# Side-chain requirements at a nanobody interface with PrtN

The target is the pyocin activator protein PrtN from Acinetobacter, modelled with this sequence: MNHLNTIDYLFLQFRSIHIKLEDIRTVYYSHLCPEKMKEKARQQQLPFTCFRIDEGSQKGHFFVEIHELARAIDEIYLKNHQSFKSAVQKSTKPKE

The starting binder is a nanobody: EVQLVESGGGLVQAGGSLRLSCVASGITSDLILLAWYRQPPGNERDWVATIIFGIPYYADSVKGRFTVSRDNAKNTLYLQMNSLEPEDTATYYCWDYNNNIWGQGTLVTVSS

Predicted structure:
Amino acid sequence: MNHLNTIDYLFLQFRSIHIKLEDIRTVYYSHLCPEKMKEKARQQQLPFTCFRIDEGSQKGHFFVEIHELARAIDEIYLKNHQSFKSAVQKSTKPKE
Amino acid sequence: EVQLVESGGGLVQAGGSLRLSCVASGITSDLILLAWYRQPPGNERDWVATIIFGIPYYADSVKGRFTVSRDNAKNTLYLQMNSLEPEDTATYYCWDYNNNIWGQGTLVTVSS
């Protein structure tokens, strides 16, 4: 209870509990065009799960639910942290 | 090929502030994950801070004193260091998770 959590930071950034994939793209994947970003979402090539709201058209936008995005970000952090610890320990263990 | 260049280090008195920068170039990955580490003289590299999608993570020893931020348009990672203590003396490194690449480091010396 004593710290802002990942969801709090995400809500401050995106102001929604269902975040449009395009809003994530413009901030963090601006080097990808919208169609490439959607293709990655379809192929499950993003670190978070996306969904579409089917409005009876082929133009459905992808969304990410805020708890799923938060889970994915925390997982990215933990994976990176663990991977580096292993590499550093192998290269910087006490030298005799 | 990705290259990381740190800058902003120097000599500062205890209680002072410094702002470090890490500029990433040659980026080809979809998402660049960068972190700050530091290596005190004669010691191992220790994690300092990471920021992912605007979410900061800090080592306990720097919470409340250091602020990590990122300018995604410039692929630049910043570390604002306030209330510096002699124990913060170290070479500060930027690290790229995706490519497992380190910068050359920037030295921060905090005198009492």

The site is mostly helical. It brings together target residues T6, Y9, L10 and Q13, a stretch from I73 to V88, and Y28 with the adjoining loop residues Y29 and H31. The nanobody initially meets this surface with all three complementarity-determining regions (CDRs) and part of its framework. Numbering runs sequentially along each chain and follows no antibody scheme.

All structures and outcomes here come from computation, and no affinity has been measured. Each step is compared with the template, the best design up to that point.

## 1. I55S

With I55S in CDR2, predicted binding is much weaker. The isoleucine lies against target T6, Y9, L10 and I73, whereas the serine variant cannot be placed reliably. A small polar side chain probably leaves this largely hydrophobic patch unfilled.

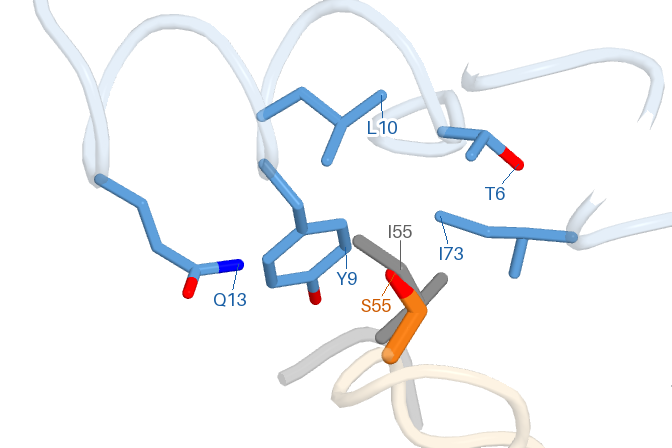
I55S is overlaid on the template's pose, with the old side chain in gray, the new in orange, and target T6, Y9, L10 and I73 in blue. These views use one predicted model apiece and draw its polar contacts as dashes; the text follows the consensus of the predictions, so the two can differ.

## 2. G54R

The CDR2 variant G54R is predicted to bind far worse. The glycine backbone hydrogen-bonds to target Y28, and with arginine no convincing complex forms. The loop may need either glycine's small size or its conformational freedom.

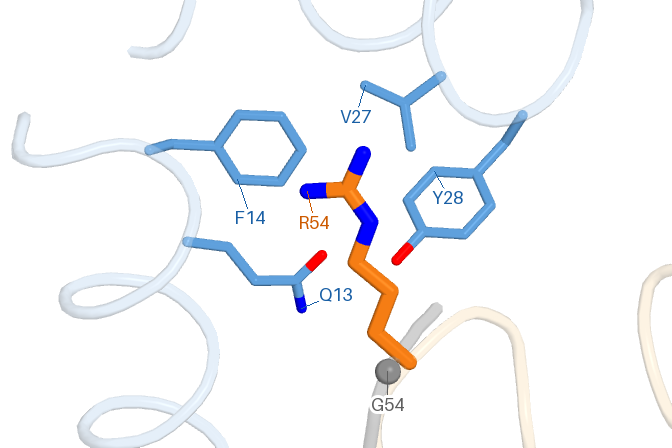
G54R is overlaid on the template's pose near target Q13, F14, V27 and Y28.

## 3. Y57K

Y57K, also in CDR2, is predicted to be very harmful. The tyrosine hydrogen-bonds to target D74 and rests against target Y77. Lysine could in principle pair with the aspartate, but the variant's placement is uncertain, suggesting that charge cannot replace the ring and hydroxyl.

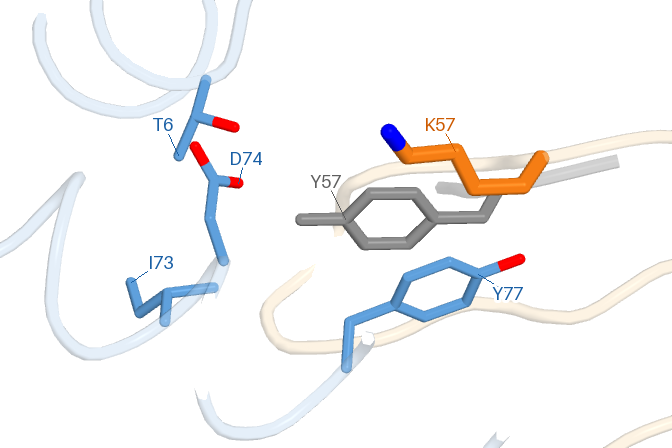
Y57K is shown with target T6, I73, D74 and Y77.

## 4. F53M

With F53M in CDR2, the modelled interaction gets stronger, and this variant becomes the template. Methionine keeps the backbone hydrogen bonds to target Q13 and Y28 and the packing against target Y28, F48 and I73, while giving up target Y29. Its flexible chain may fit this hydrophobic pocket more easily than a rigid ring.

CDR1 also adjusts. Binder I32 now meets target Y28 and Y29, and binder D30 lies against target H31, while binder S29, L31 and L33 lose their contacts with target H31, Y29 and I76, respectively.

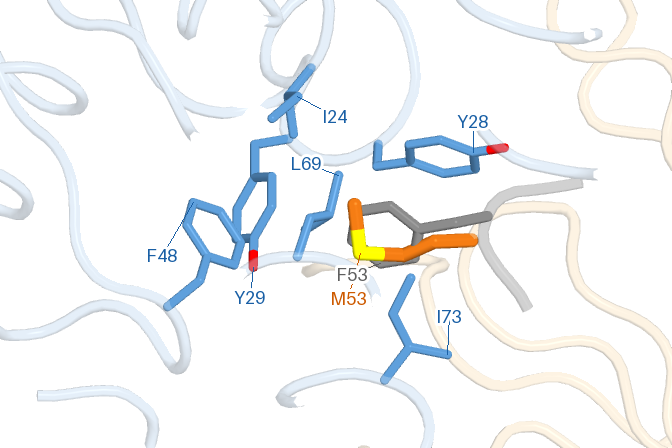
F53M is shown among target I24, Y28, Y29, F48, L69 and I73.

## 5. L31M/T50Y/Y97Q/N98D

L31M/T50Y/Y97Q/N98D is predicted to bind better, and all four mutations are carried forward. In CDR1, M31 forms a backbone-to-backbone hydrogen bond with target Y28, which leucine only grazes. In CDR2, T50 touches target F84, whereas Y50 lies against target Y77 and N80 and hydrogen-bonds to the latter's backbone. In CDR3, Q97 still touches target N80 but lacks the tyrosine's hydrogen bond, and position 98 has no stable contact before or after.

The larger aromatic surface at position 50 is a plausible contributor, although no mutation is tested alone.

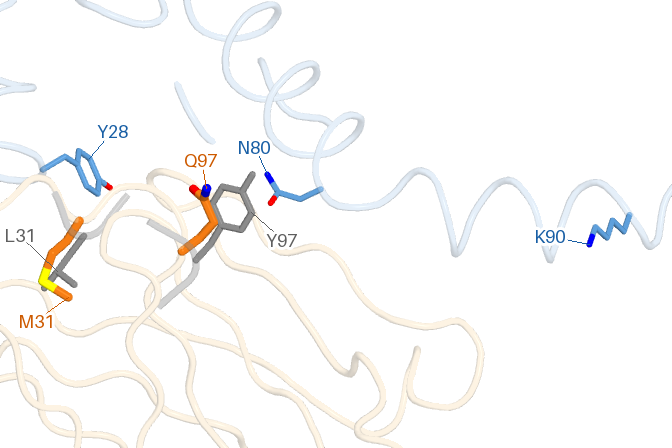
Y97Q and L31M are shown with target Y28, N80 and K90.

## 6. L33A/Y50L/G54P/Y57F

Predicted binding is far weaker for L33A/Y50L/G54P/Y57F, and no reliable complex emerges. The mutations shorten L33, which touches target N80, and remove the hydroxyls available to bond with target D74 and the N80 backbone. Proline also constrains CDR2. Any of these changes could be responsible.

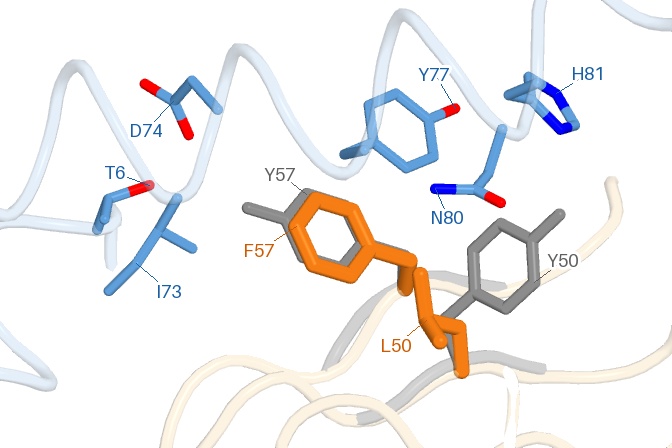
Y57F and Y50L are overlaid on the template's pose beside target D74, Y77, N80 and H81.

## 7. P56Y

P56Y makes the modelled interaction much weaker. The CDR2 proline rests on target Y9, and the variant has no well-defined position on the target. Proline may hold the loop in a shape that the bulkier, less constrained tyrosine cannot maintain.

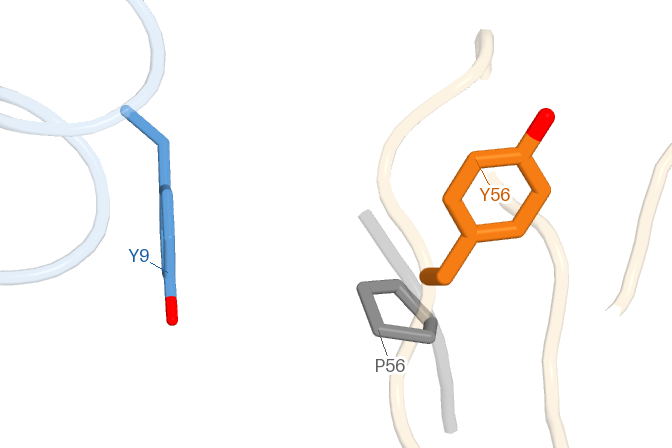
P56Y is shown beside target Y9.

## 8. G54Y

G54Y is predicted to be strongly harmful. In this template the glycine only brushes target Y9, Q13 and Y28, yet replacing it leaves no dependable binding mode. As with arginine, limited space or backbone strain is a likely cause.

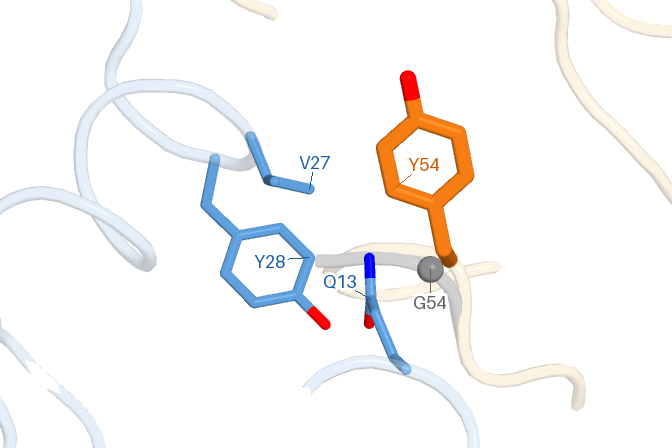
G54Y is shown with target Q13, V27 and Y28.

## 9. T28N/L33Y/I52L/G54W

T28N/L33Y/I52L/G54W is predicted to bind much worse, and its arrangement on the target is unresolved. In the template, binder T28 skims target H31, binder L33 meets target N80, and binder I52 fits against target I73, I76 and Y77. The earlier glycine replacements make tryptophan a likely culprit, but the four effects cannot be separated.

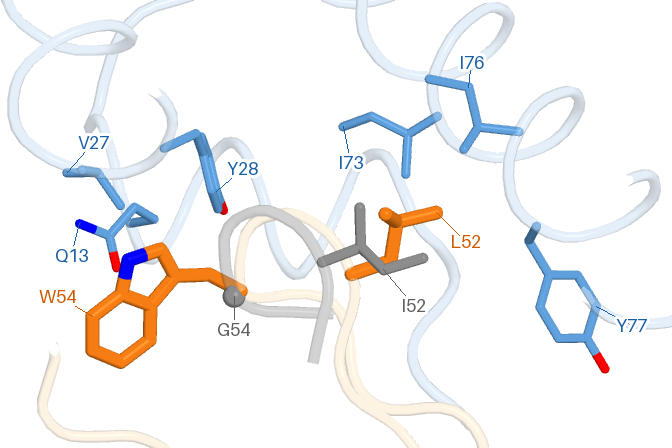
I52L and G54W are shown with target Q13, Y28, I73, I76 and Y77.

## 10. Y57H

With Y57H, predicted binding is much weaker. Histidine retains the contact with target Y77 but loses the hydrogen bond to target D74. Backbone hydrogen bonds from binder S29, M31 and M53 to target H31, Y28 and Q13, respectively, also disappear. A ring alone seems insufficient, and tyrosine's longer reach may help seat both loops.

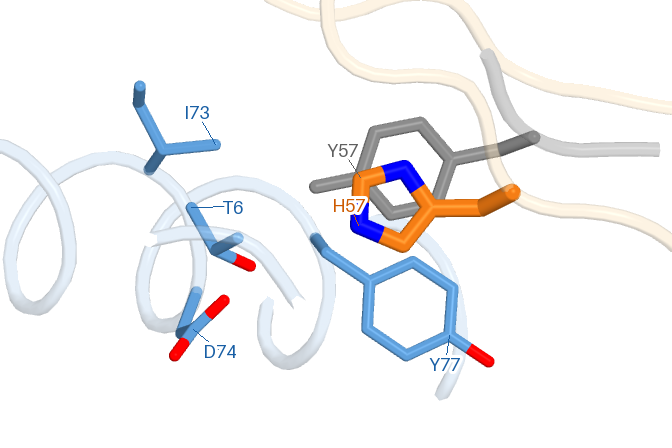
Y57H is shown with target T6, I73, D74 and Y77.

## 11. S29Y/I55R

S29Y/I55R is predicted to be very harmful, leaving no trustworthy model of the complex. The template's S29 bonds through its backbone to target H31. Arginine at position 55 would bring bulk and charge to the patch around target L10, a likely mismatch, although S29Y may contribute.

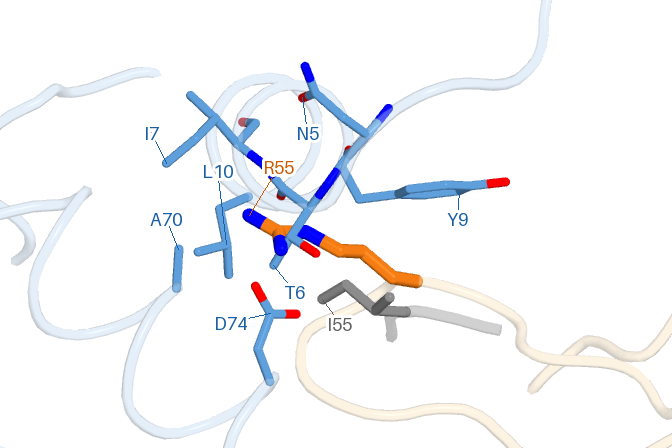
I55R is overlaid on the template's pose near target T6, Y9, L10 and D74.

## 12. D30E/N99S

Predicted binding is stronger with D30E/N99S, which becomes the template. In CDR1, D30 touches target Y29 and H31 and hydrogen-bonds to the histidine. The longer E30 keeps the charge but contacts only Y29, and binder S29 also loses its bond to target H31. Position 99 in CDR3 makes no lasting contact in either form. These contacts do not explain the gain.

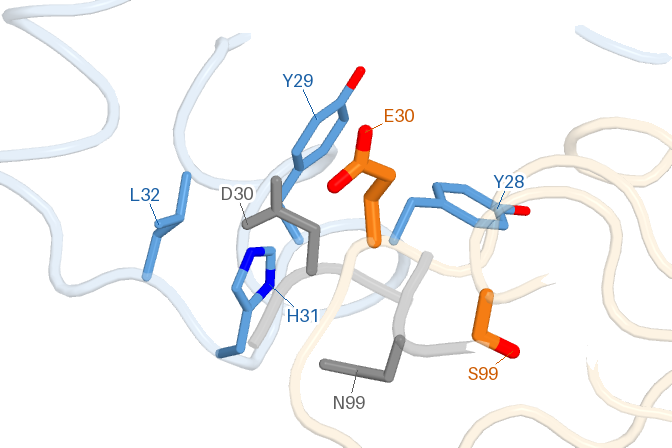
D30E and N99S are shown with target Y28, Y29, H31 and L32.

## 13. S29K/I32H/Y50F/I55D

The modelled interaction gets far weaker with S29K/I32H/Y50F/I55D, and the binder cannot be positioned with confidence. S29 now has little contact, but I32H alters a residue lying against target Y28 and Y29, and Y50F removes the hydroxyl that bonds to the target N80 backbone. Burying aspartate at position 55 is probably costly, consistent with the serine and arginine variants.

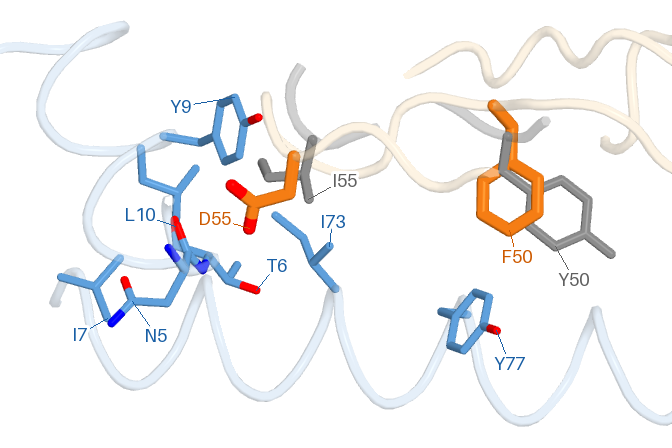
Y50F and I55D are overlaid on the template's pose with target T6, Y9, L10, I73 and Y77.

## 14. S29R/L33P

S29R/L33P is predicted to bind far worse and yields no credible complex. Binder S29 only grazes target H31, while binder L33 rests against target N80. Proline could disturb both that contact and the local backbone, although an effect of arginine cannot be excluded.

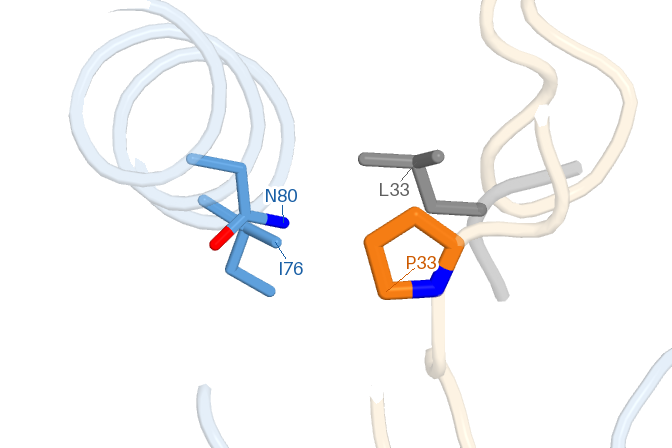
L33P is shown with target I76 and N80.

## 15. I32V

I32V in CDR1 is predicted to be helpful and joins the template. Isoleucine touches target Y28 and Y29, whereas valine, one carbon smaller, touches only Y29. The trim may ease crowding while preserving a branched hydrophobic side chain, but no new contact accounts for the gain.

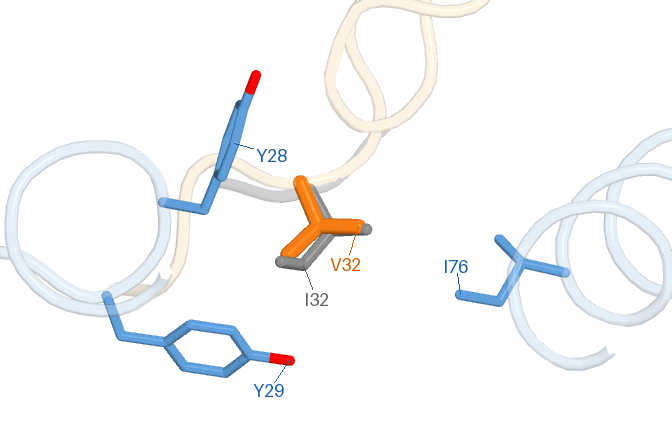
I32V is shown with target Y28, Y29 and I76.

## 16. T28D/S29R/L33I/Y57R

With T28D/S29R/L33I/Y57R, predicted binding is much weaker and the binding geometry becomes uncertain. Binder T28 and S29 are peripheral, and L33I reshapes a side chain touching target N80. Loss of the tyrosine that engages target D74 and Y77 is the likeliest cause, given the lysine and histidine results.

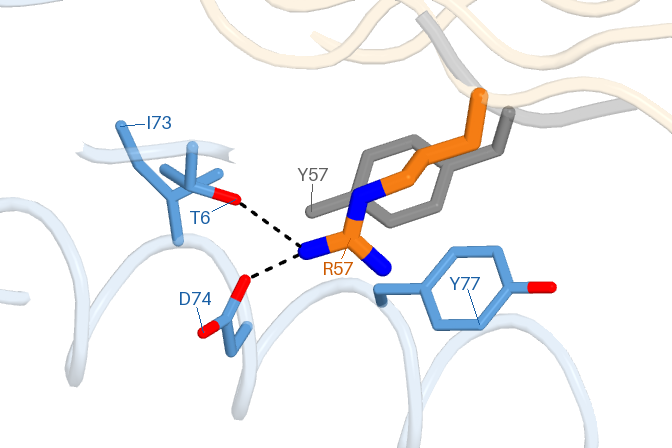
Y57R is shown with target T6, I73, D74 and Y77.

## 17. M53L

M53L is predicted to be strongly harmful. In this template methionine reaches target I24, Y28, L69 and I73. Leucine keeps Y28 and I73 and adds Y29, but loses I24, L69 and the backbone hydrogen bond to target Q13. Binder M31 and framework R70 also lose their contacts in the target V27–Y28 segment.

New contacts from binder S29 and E30 to target H31, and a salt bridge from E30 to target K40, do not compensate. Since methionine also outperforms phenylalanine, the pocket appears to suit a long, unbranched chain.

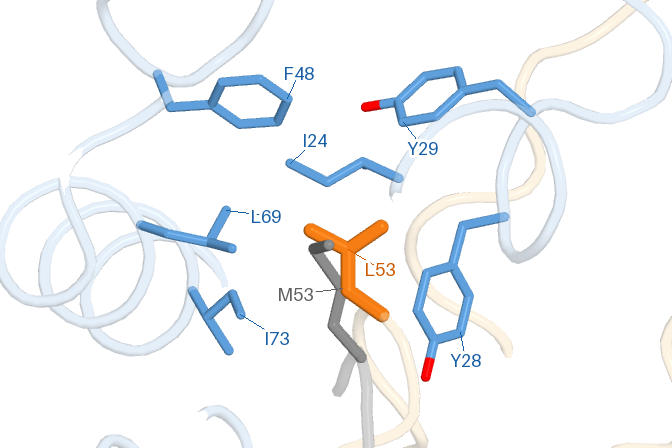
M53L is shown among target I24, Y28, Y29, F48, L69 and I73.

## The final design and what the target favors

The best design comes from step 15, carries D30E/L31M/I32V/T50Y/F53M/Y97Q/N98D/N99S, and is predicted to bind far better than the starting nanobody.

Its sequence is: EVQLVESGGGLVQAGGSLRLSCVASGITSEMVLLAWYRQPPGNERDWVAYIIMGIPYYADSVKGRFTVSRDNAKNTLYLQMNSLEPEDTATYYCWDQDSNIWGQGTLVTVSS

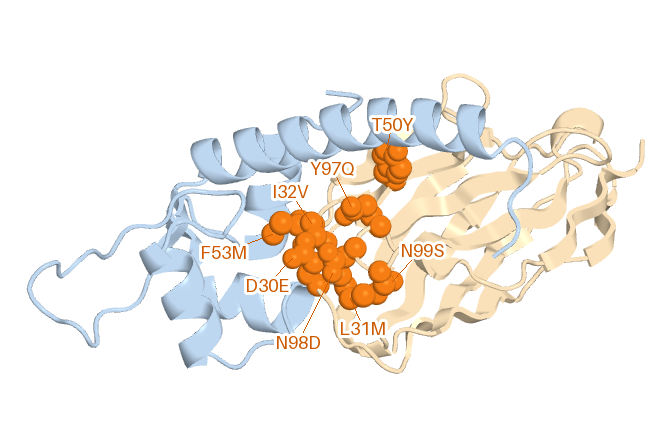
The final complex has the target in pale blue and the binder in pale orange, with mutated side chains as orange spheres.

The predictions favor an interface centred on CDR2. Binder I52 and I55 cover hydrophobic surface around target I73, flexible M53 reaches target I24 and L69, and Y57 offers a ring to target Y77 and a hydroxyl to target D74. Binder G54 and P56 probably maintain the loop's shape.

Around this core, the models prefer valine to isoleucine at binder position 32. Binder E30, M31, Y50 and Q97 engage target Y28, Y29 and the helix around N80, although each is supported only as part of a combination. Framework aromatics Y37 and W47 cover more of that helix.

The predictions argue against large residues at binder position 54, polar or charged ones at 55, leucine at 53, tyrosine at 56, and replacements for Y57 that cannot supply both its packing and its hydrogen bond.